# Minibinder variants against an Epidendroideae bulb-type lectin domain-containing protein

The target was a bulb-type lectin domain-containing protein from Epidendroideae.

Target sequence: MASFFSSSSSATILLLLTLGLTTSYLSTLAAANNRLNTGESLHAFESLSYGQYVLLLRKHCLLFFENGNTEIWKVEGEGLFCTLTMQSDGNLVMHEGTDPNGKVVWASNTYQPNPTNDYYLLVTNQVAIYDGQNNAIWVNGNKVVR

Starting binder sequence: LAAYSPEERRRALAKDRAYRRFFQEFGRRHGIDIPDSPSMSDDEFFDRAARALARNPEFRALVRQVRAELQ

All structures and binding outcomes here were predicted from modelled interfaces, and none was measured.

## Trial 1: R64Q

Binder R64, in helix 3, rested against target E46 and was changed to glutamine. Predicted binding was weaker than for the starting design, which remained the parent. The variant could not be placed reliably on the target, but removing a positive charge beside acidic E46 was a plausible cause.

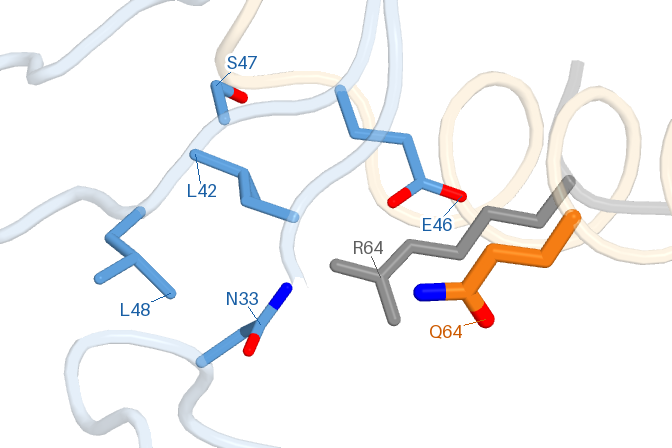
Binder R64Q near target E46 and S47, with the old side chain in gray, the new one in orange and target residues in blue. In every panel, a dashed line is a polar contact in that particular model; only those that persist from model to model count as bonds in the text.

## Trial 2: D16Q and D43Q

Binder D16 in helix 1 and D43 in helix 2 each formed a salt bridge with target K59, and both became glutamine. The calculation disfavored the pair. No dependable bound arrangement emerged. Neutral amides probably could not replace the acids' attraction to the lysine, though this trial did not separate the two substitutions.

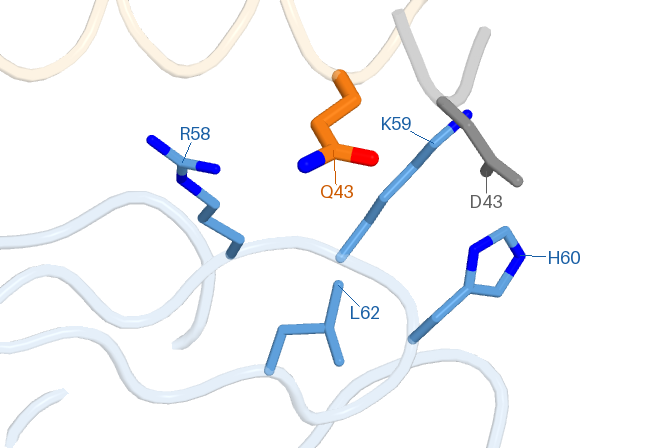
Binder D43Q with target R58, K59 and H60.

## Trial 3: Y4R and E58R

Arginine replaced both Y4, in the binder's opening loop, and E58, in helix 3. Y4 had lain against target G79, L80 and E96, hydrogen bonding to E96 and the L80 backbone, while E58 had touched target S24. Together the substitutions were expected to hurt, and the parent was kept. The variant's placement was uncertain. Losing the tyrosine's packing and hydrogen bonds may have mattered, as may the charge reversal at position 58.

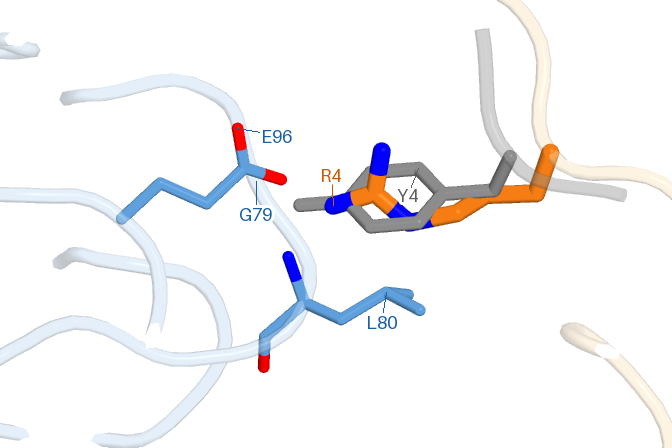
Binder Y4R laid onto the parent's pose, with target G79, L80 and E96.

## Trial 4: R9M

Binder R9, a helix 1 residue with no consistent target contact, became methionine. The modelled interaction got weaker, so R9 stayed. The variant had no well-defined binding mode, and the parent's contacts did not explain the loss.

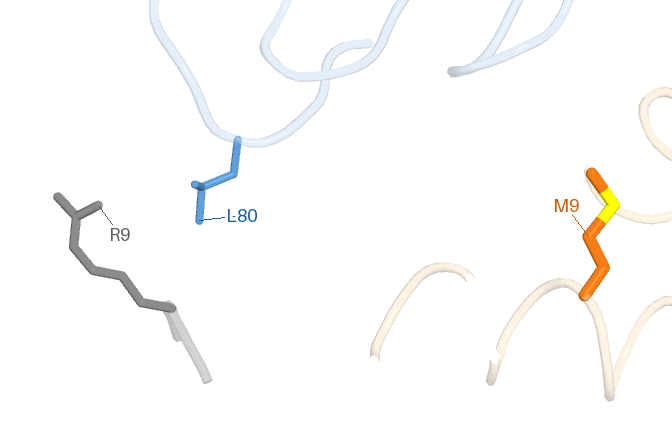
Binder R9M overlaid on the parent's pose, with target L80.

## Trial 5: D16S

Serine replaced binder D16, the helix 1 salt-bridge partner of target K59. The modelled interface deteriorated, and the substitution was dropped. Although the new geometry was unresolved, a short, neutral serine cannot form a salt bridge. The result suggested that binder D43 alone was not enough to hold K59.

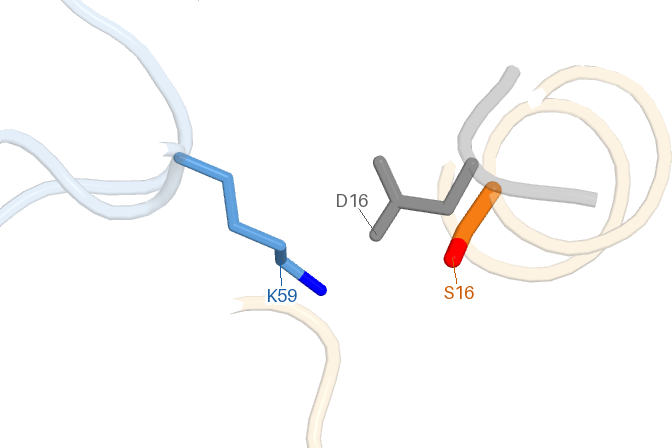
Binder D16S superimposed on the parent's pose, with target K59.

## Trial 6: A12K

In helix 1, binder A12 sat against target L80 and was changed to lysine. This was disfavored by the calculation and was not kept. The model gave no trustworthy pose, but a long, charged side chain was probably a poor neighbor for the nonpolar leucine.

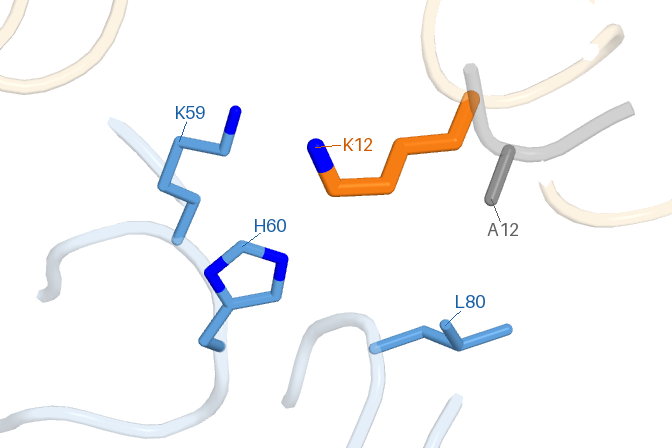
Binder A12K with target K59, H60 and L80.

## Trial 7: F46R

Binder F46, in helix 2, packed against target F45 and K59. With arginine in its place, predicted binding was weaker, and the parent stood. New contacts could not be assigned with confidence. The substitution likely took hydrophobic surface away from F45 while bringing a positive charge close to K59.

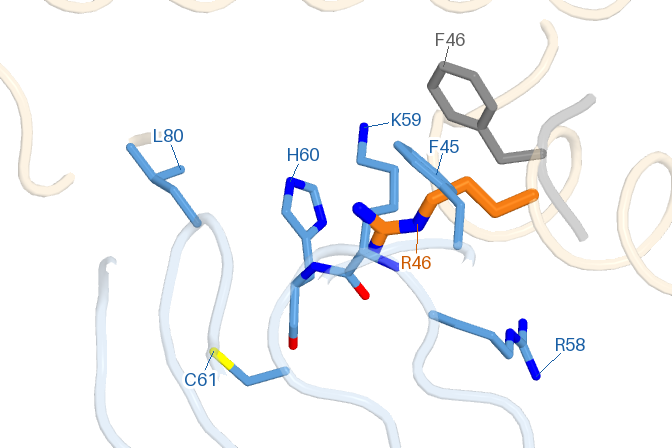
Binder F46R laid onto the parent's pose, with target F45, R58 and K59.

## Trial 8: D43S

Binder D43, which paired with target K59 from helix 2, was changed to serine. The substitution was expected to hurt and was set aside. How the variant sat on the target remained unclear. Taken with D16S, the result suggested that both acids were useful near the basic target loop carrying R58 and K59.

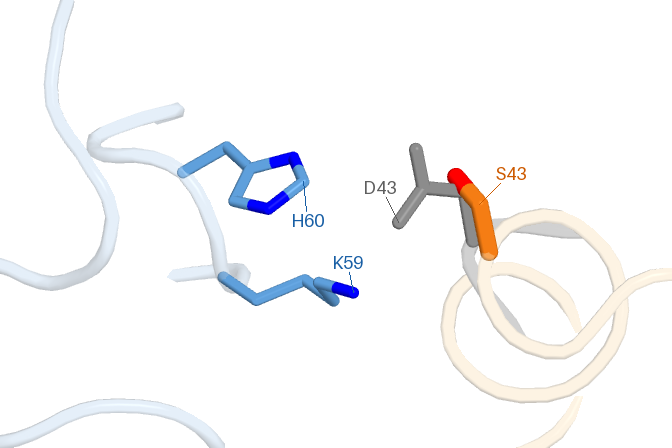
Binder D43S overlaid on the parent's pose, with target K59 and H60.

## Trial 9: L1M

Methionine replaced L1, the binder's first residue, which made no lasting contact with the target. Predicted binding was essentially unchanged, and the parent was retained. M1 only grazed target E78 and G79, so exchanging one nonpolar side chain for another probably mattered little at this edge of the interface.

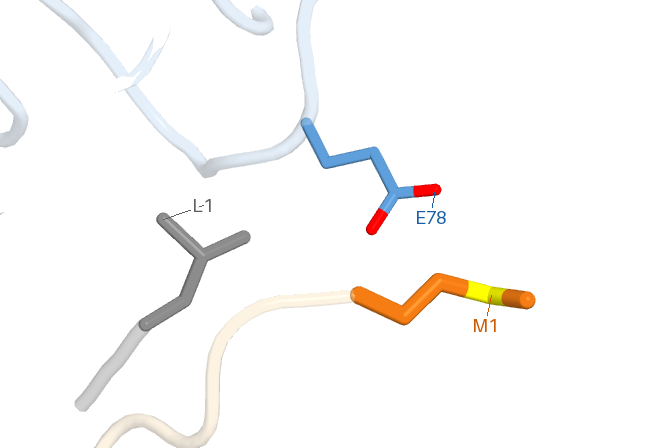
Binder L1M with target E78, the parent laid onto the variant's pose.

## Trial 10: R60L

Binder R60, in helix 3, leaned on target N33 and was changed to leucine. The calculation was about neutral toward the substitution, which was not adopted. L60 brushed target N33 and S47, and binder L62 lost its contact with target G20. The arginine apparently contributed little, and leucine offered no polar group to the nearby target residues.

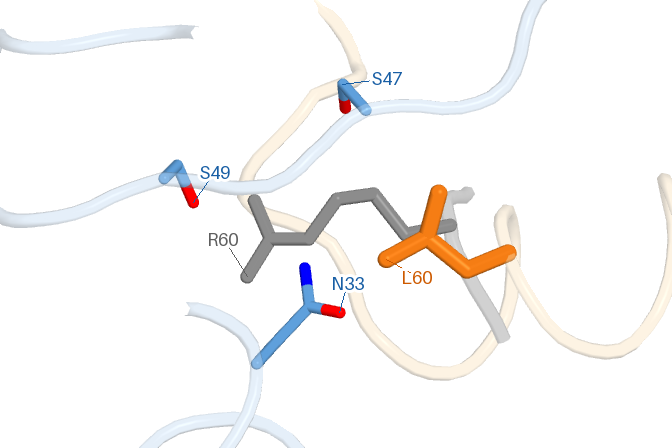
Binder R60L with target N33, S47 and S49.

## Trial 11: R60Q

Binder R60, with its contact to target N33, was next changed to glutamine. The modelled interface improved greatly, and this variant became the parent.

Q60 hydrogen bonded to the backbone of target F45 and S47 and to the S47 side chain, while packing against E46 and S47. An amide can both donate and accept hydrogen bonds, which probably suited the exposed backbone of this strand. Elsewhere, binder K15 and Y19 gained packing against target F81, and binder R21 bonded to target S10. Packing was lost between binder D47, A50 and E58 and target R58, L56 and S24, respectively.

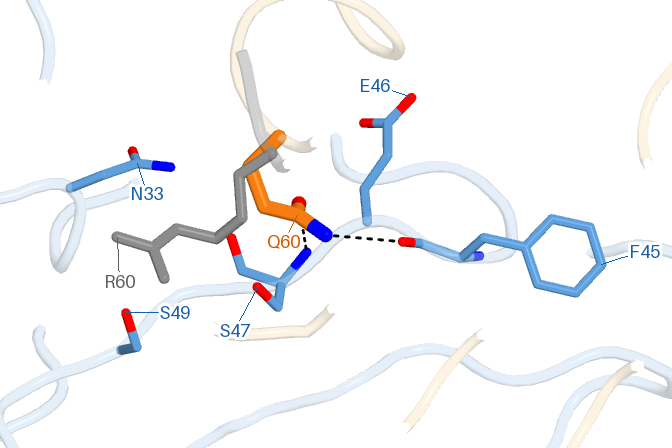
Binder R60Q with target N33, F45, E46 and S47.

## Trial 12: Y19L and V66I

Binder Y19 in helix 1, which lay against target F45 and F81, became leucine. Binder V66 in helix 3, which touched target L16, became isoleucine. Predicted binding was much weaker, and neither substitution was kept.

The binder shifted, with L19 reaching F45 but not F81, and I66 still meeting L16. Binder K15, R21 and F26 lost their respective contacts with target F81, S10 and L17, although binder A50 regained target L56. Leucine may have been too small to span both phenylalanines, but an effect of V66I could not be excluded.

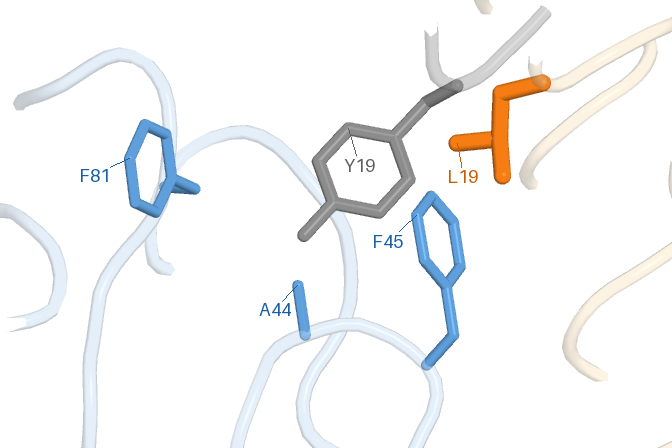
Binder Y19L with target A44, F45 and F81.

## Trial 13: R67Y

Tyrosine replaced binder R67 in helix 3. The arginine had formed a salt bridge with target E46, hydrogen bonded to H43 and the S41 backbone, and packed against H43 and E46. The modelled interaction got weaker, so R67 was retained.

In a shifted pose, Y67 contacted target H43, E46 and F81 and bonded to the A44 backbone. Binder K15 and Y19 came off F81, and binder R21 lost target S10. The ring's new contacts apparently did not make up for these losses and the missing salt bridge.

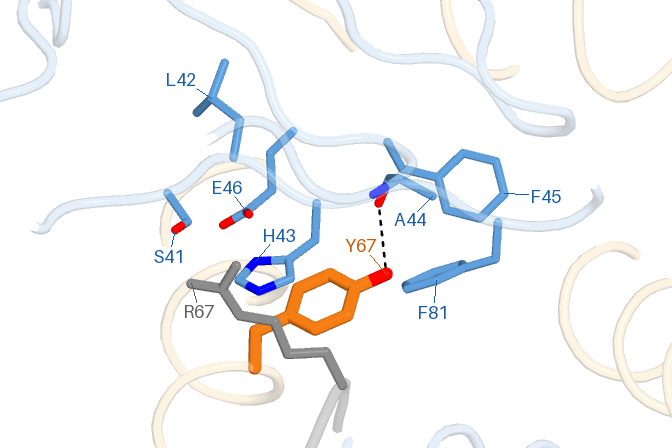
Binder R67Y with target S41, H43, A44, E46 and F81.

## Trial 14: Q65H

Binder Q65, in helix 3, had no stable partner on the target and was changed to histidine. The calculation disfavored it, leaving the parent in place. H65 found no partner either. Binder R64 gained a salt bridge with target E46, while binder K15 and Y19 lost target F81 and binder R21 lost target S10. Those distant losses may have mattered, but local contacts did not explain them.

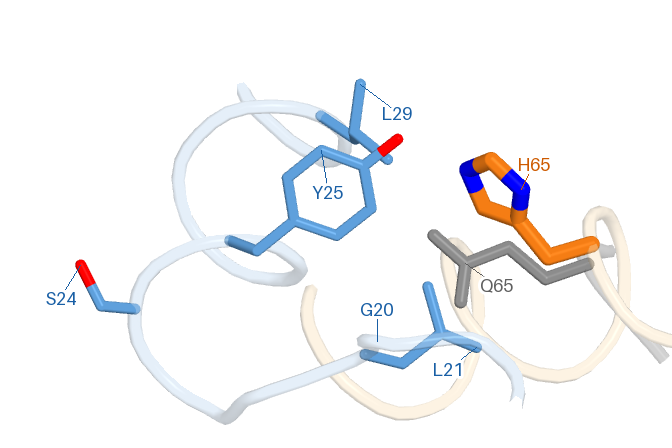
Binder Q65H with target G20, L21 and S24.

## Trial 15: A12I and R64K

Binder A12, now only skimming target L80 and F81, became isoleucine. Binder R64, which rested on target E46 and bonded to the S47 backbone, became lysine. Predicted binding was stronger, and both substitutions joined R60Q in the new parent.

I12 packed against L80, and K64 formed a salt bridge with E46. Binder D43 traded its salt bridge with target K59 for packing and a hydrogen bond with H60, and binder D47 again lay against target R58. Fuller hydrophobic contact at position 12 and charge pairing at position 64 were both plausible contributors, but neither substitution was tested alone.

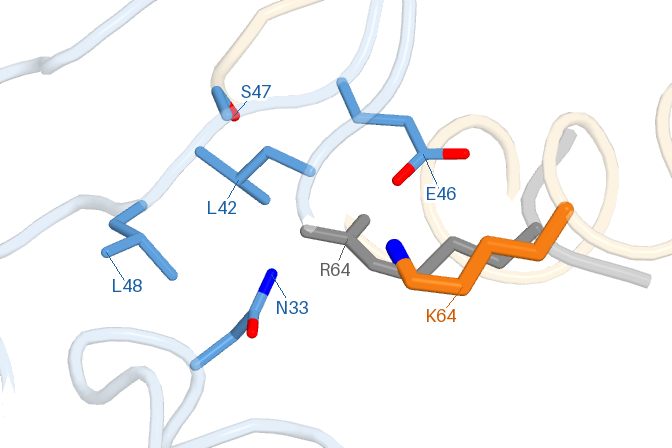
Binder R64K with target L42, E46 and S47.

## Trial 16: F46L

Leucine replaced binder F46, which contacted target F45 and K59 from helix 2. The substitution was favored by the calculation and was carried into the parent.

L46 kept only the F45 contact. Binder D43 recovered its salt bridge with K59, and binder R51 and V63 gained packing against target L56 and F45, respectively. Binder D47, A50 and L62 lost theirs against target R58, L56 and G20. Considered alongside F46R, this suggested that the position needed a nonpolar residue, with the smaller leucine perhaps leaving K59 more room to meet D43.

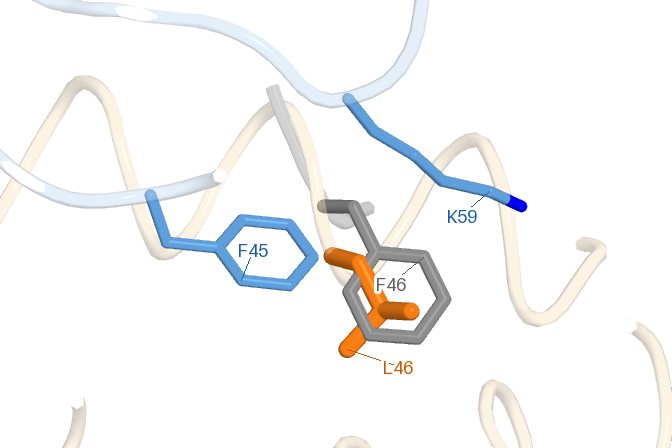
Binder F46L with target F45 and K59.

## Trial 17: Q65T

In this parent, binder Q65 made glancing contact with target L16, G20 and T23. Changing it to threonine left the modelled interaction about the same, and Q65 stayed. T65 lightly touched only T23. The position seemed to add little directly, although Q65H had shown that not every replacement was tolerated in the model.

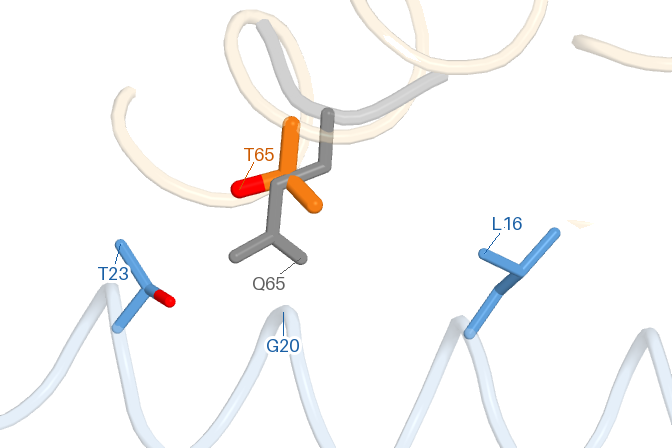
Binder Q65T with target L16, G20 and T23.

## Trial 18: Q60E

Binder Q60, which bonded to the backbone of target F45 and S47 and packed against E46 and S47, became glutamate. The modelled interface deteriorated sharply, and the parent was kept.

E60 still hydrogen bonded to S47 but lost the F45 backbone bond. The pose moved: binder K15 and Y19 left target F81, which binder I12 now touched, and binder Y4 lost its bond to target L80 while gaining packing against E96. Glutamate is shaped like glutamine, so the likely causes were its lack of a side-chain hydrogen-bond donor and its negative charge beside target E46.

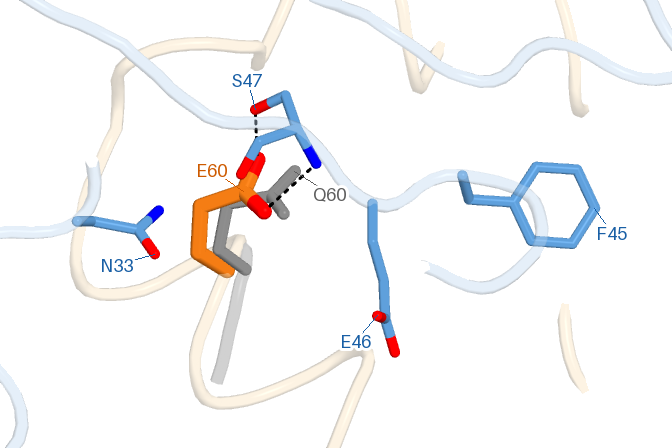
Binder Q60E with target F45, E46 and S47.

## Final design: A12I, F46L, R60Q and R64K

The best design in the series was the variant from trial 16, with far stronger predicted binding than the start and a confidently modelled interface.

Final binder sequence: LAAYSPEERRRILAKDRAYRRFFQEFGRRHGIDIPDSPSMSDDEFLDRAARALARNPEFQALVKQVRAELQ

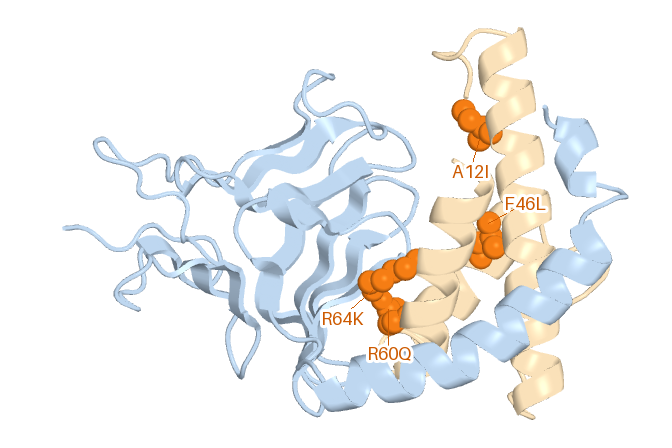
The whole final complex, with the target in pale blue, the binder in pale orange and side chains that differ from the start as orange spheres.

## What the predictions favored against this target

The clearest preference was for glutamine at binder position 60, where a neutral amide could hydrogen bond to the target strand at F45 and S47. Nearby, the predictions favored positive side chains facing target E46: lysine or arginine at position 64, and arginine at 67, which also engaged target H43.

Target F45, L80 and F81 called for hydrophobic or aromatic partners. Leucine was preferred to phenylalanine at binder position 46. Binder Y4 and I12 covered L80, and Y19 spanned F45 and F81, though the trials that removed these tyrosines or introduced the isoleucine each carried a second substitution. Around target K59 and H60, the calculation favored keeping acids at binder positions 16 and 43.

The predictions argued against positive charge at binder positions 12 and 46, neutral replacements at 16, 43, 64 and 67, and especially glutamate at 60. They also disfavored R9M and Q65H, so positions without a steady target contact could not be assumed free to change.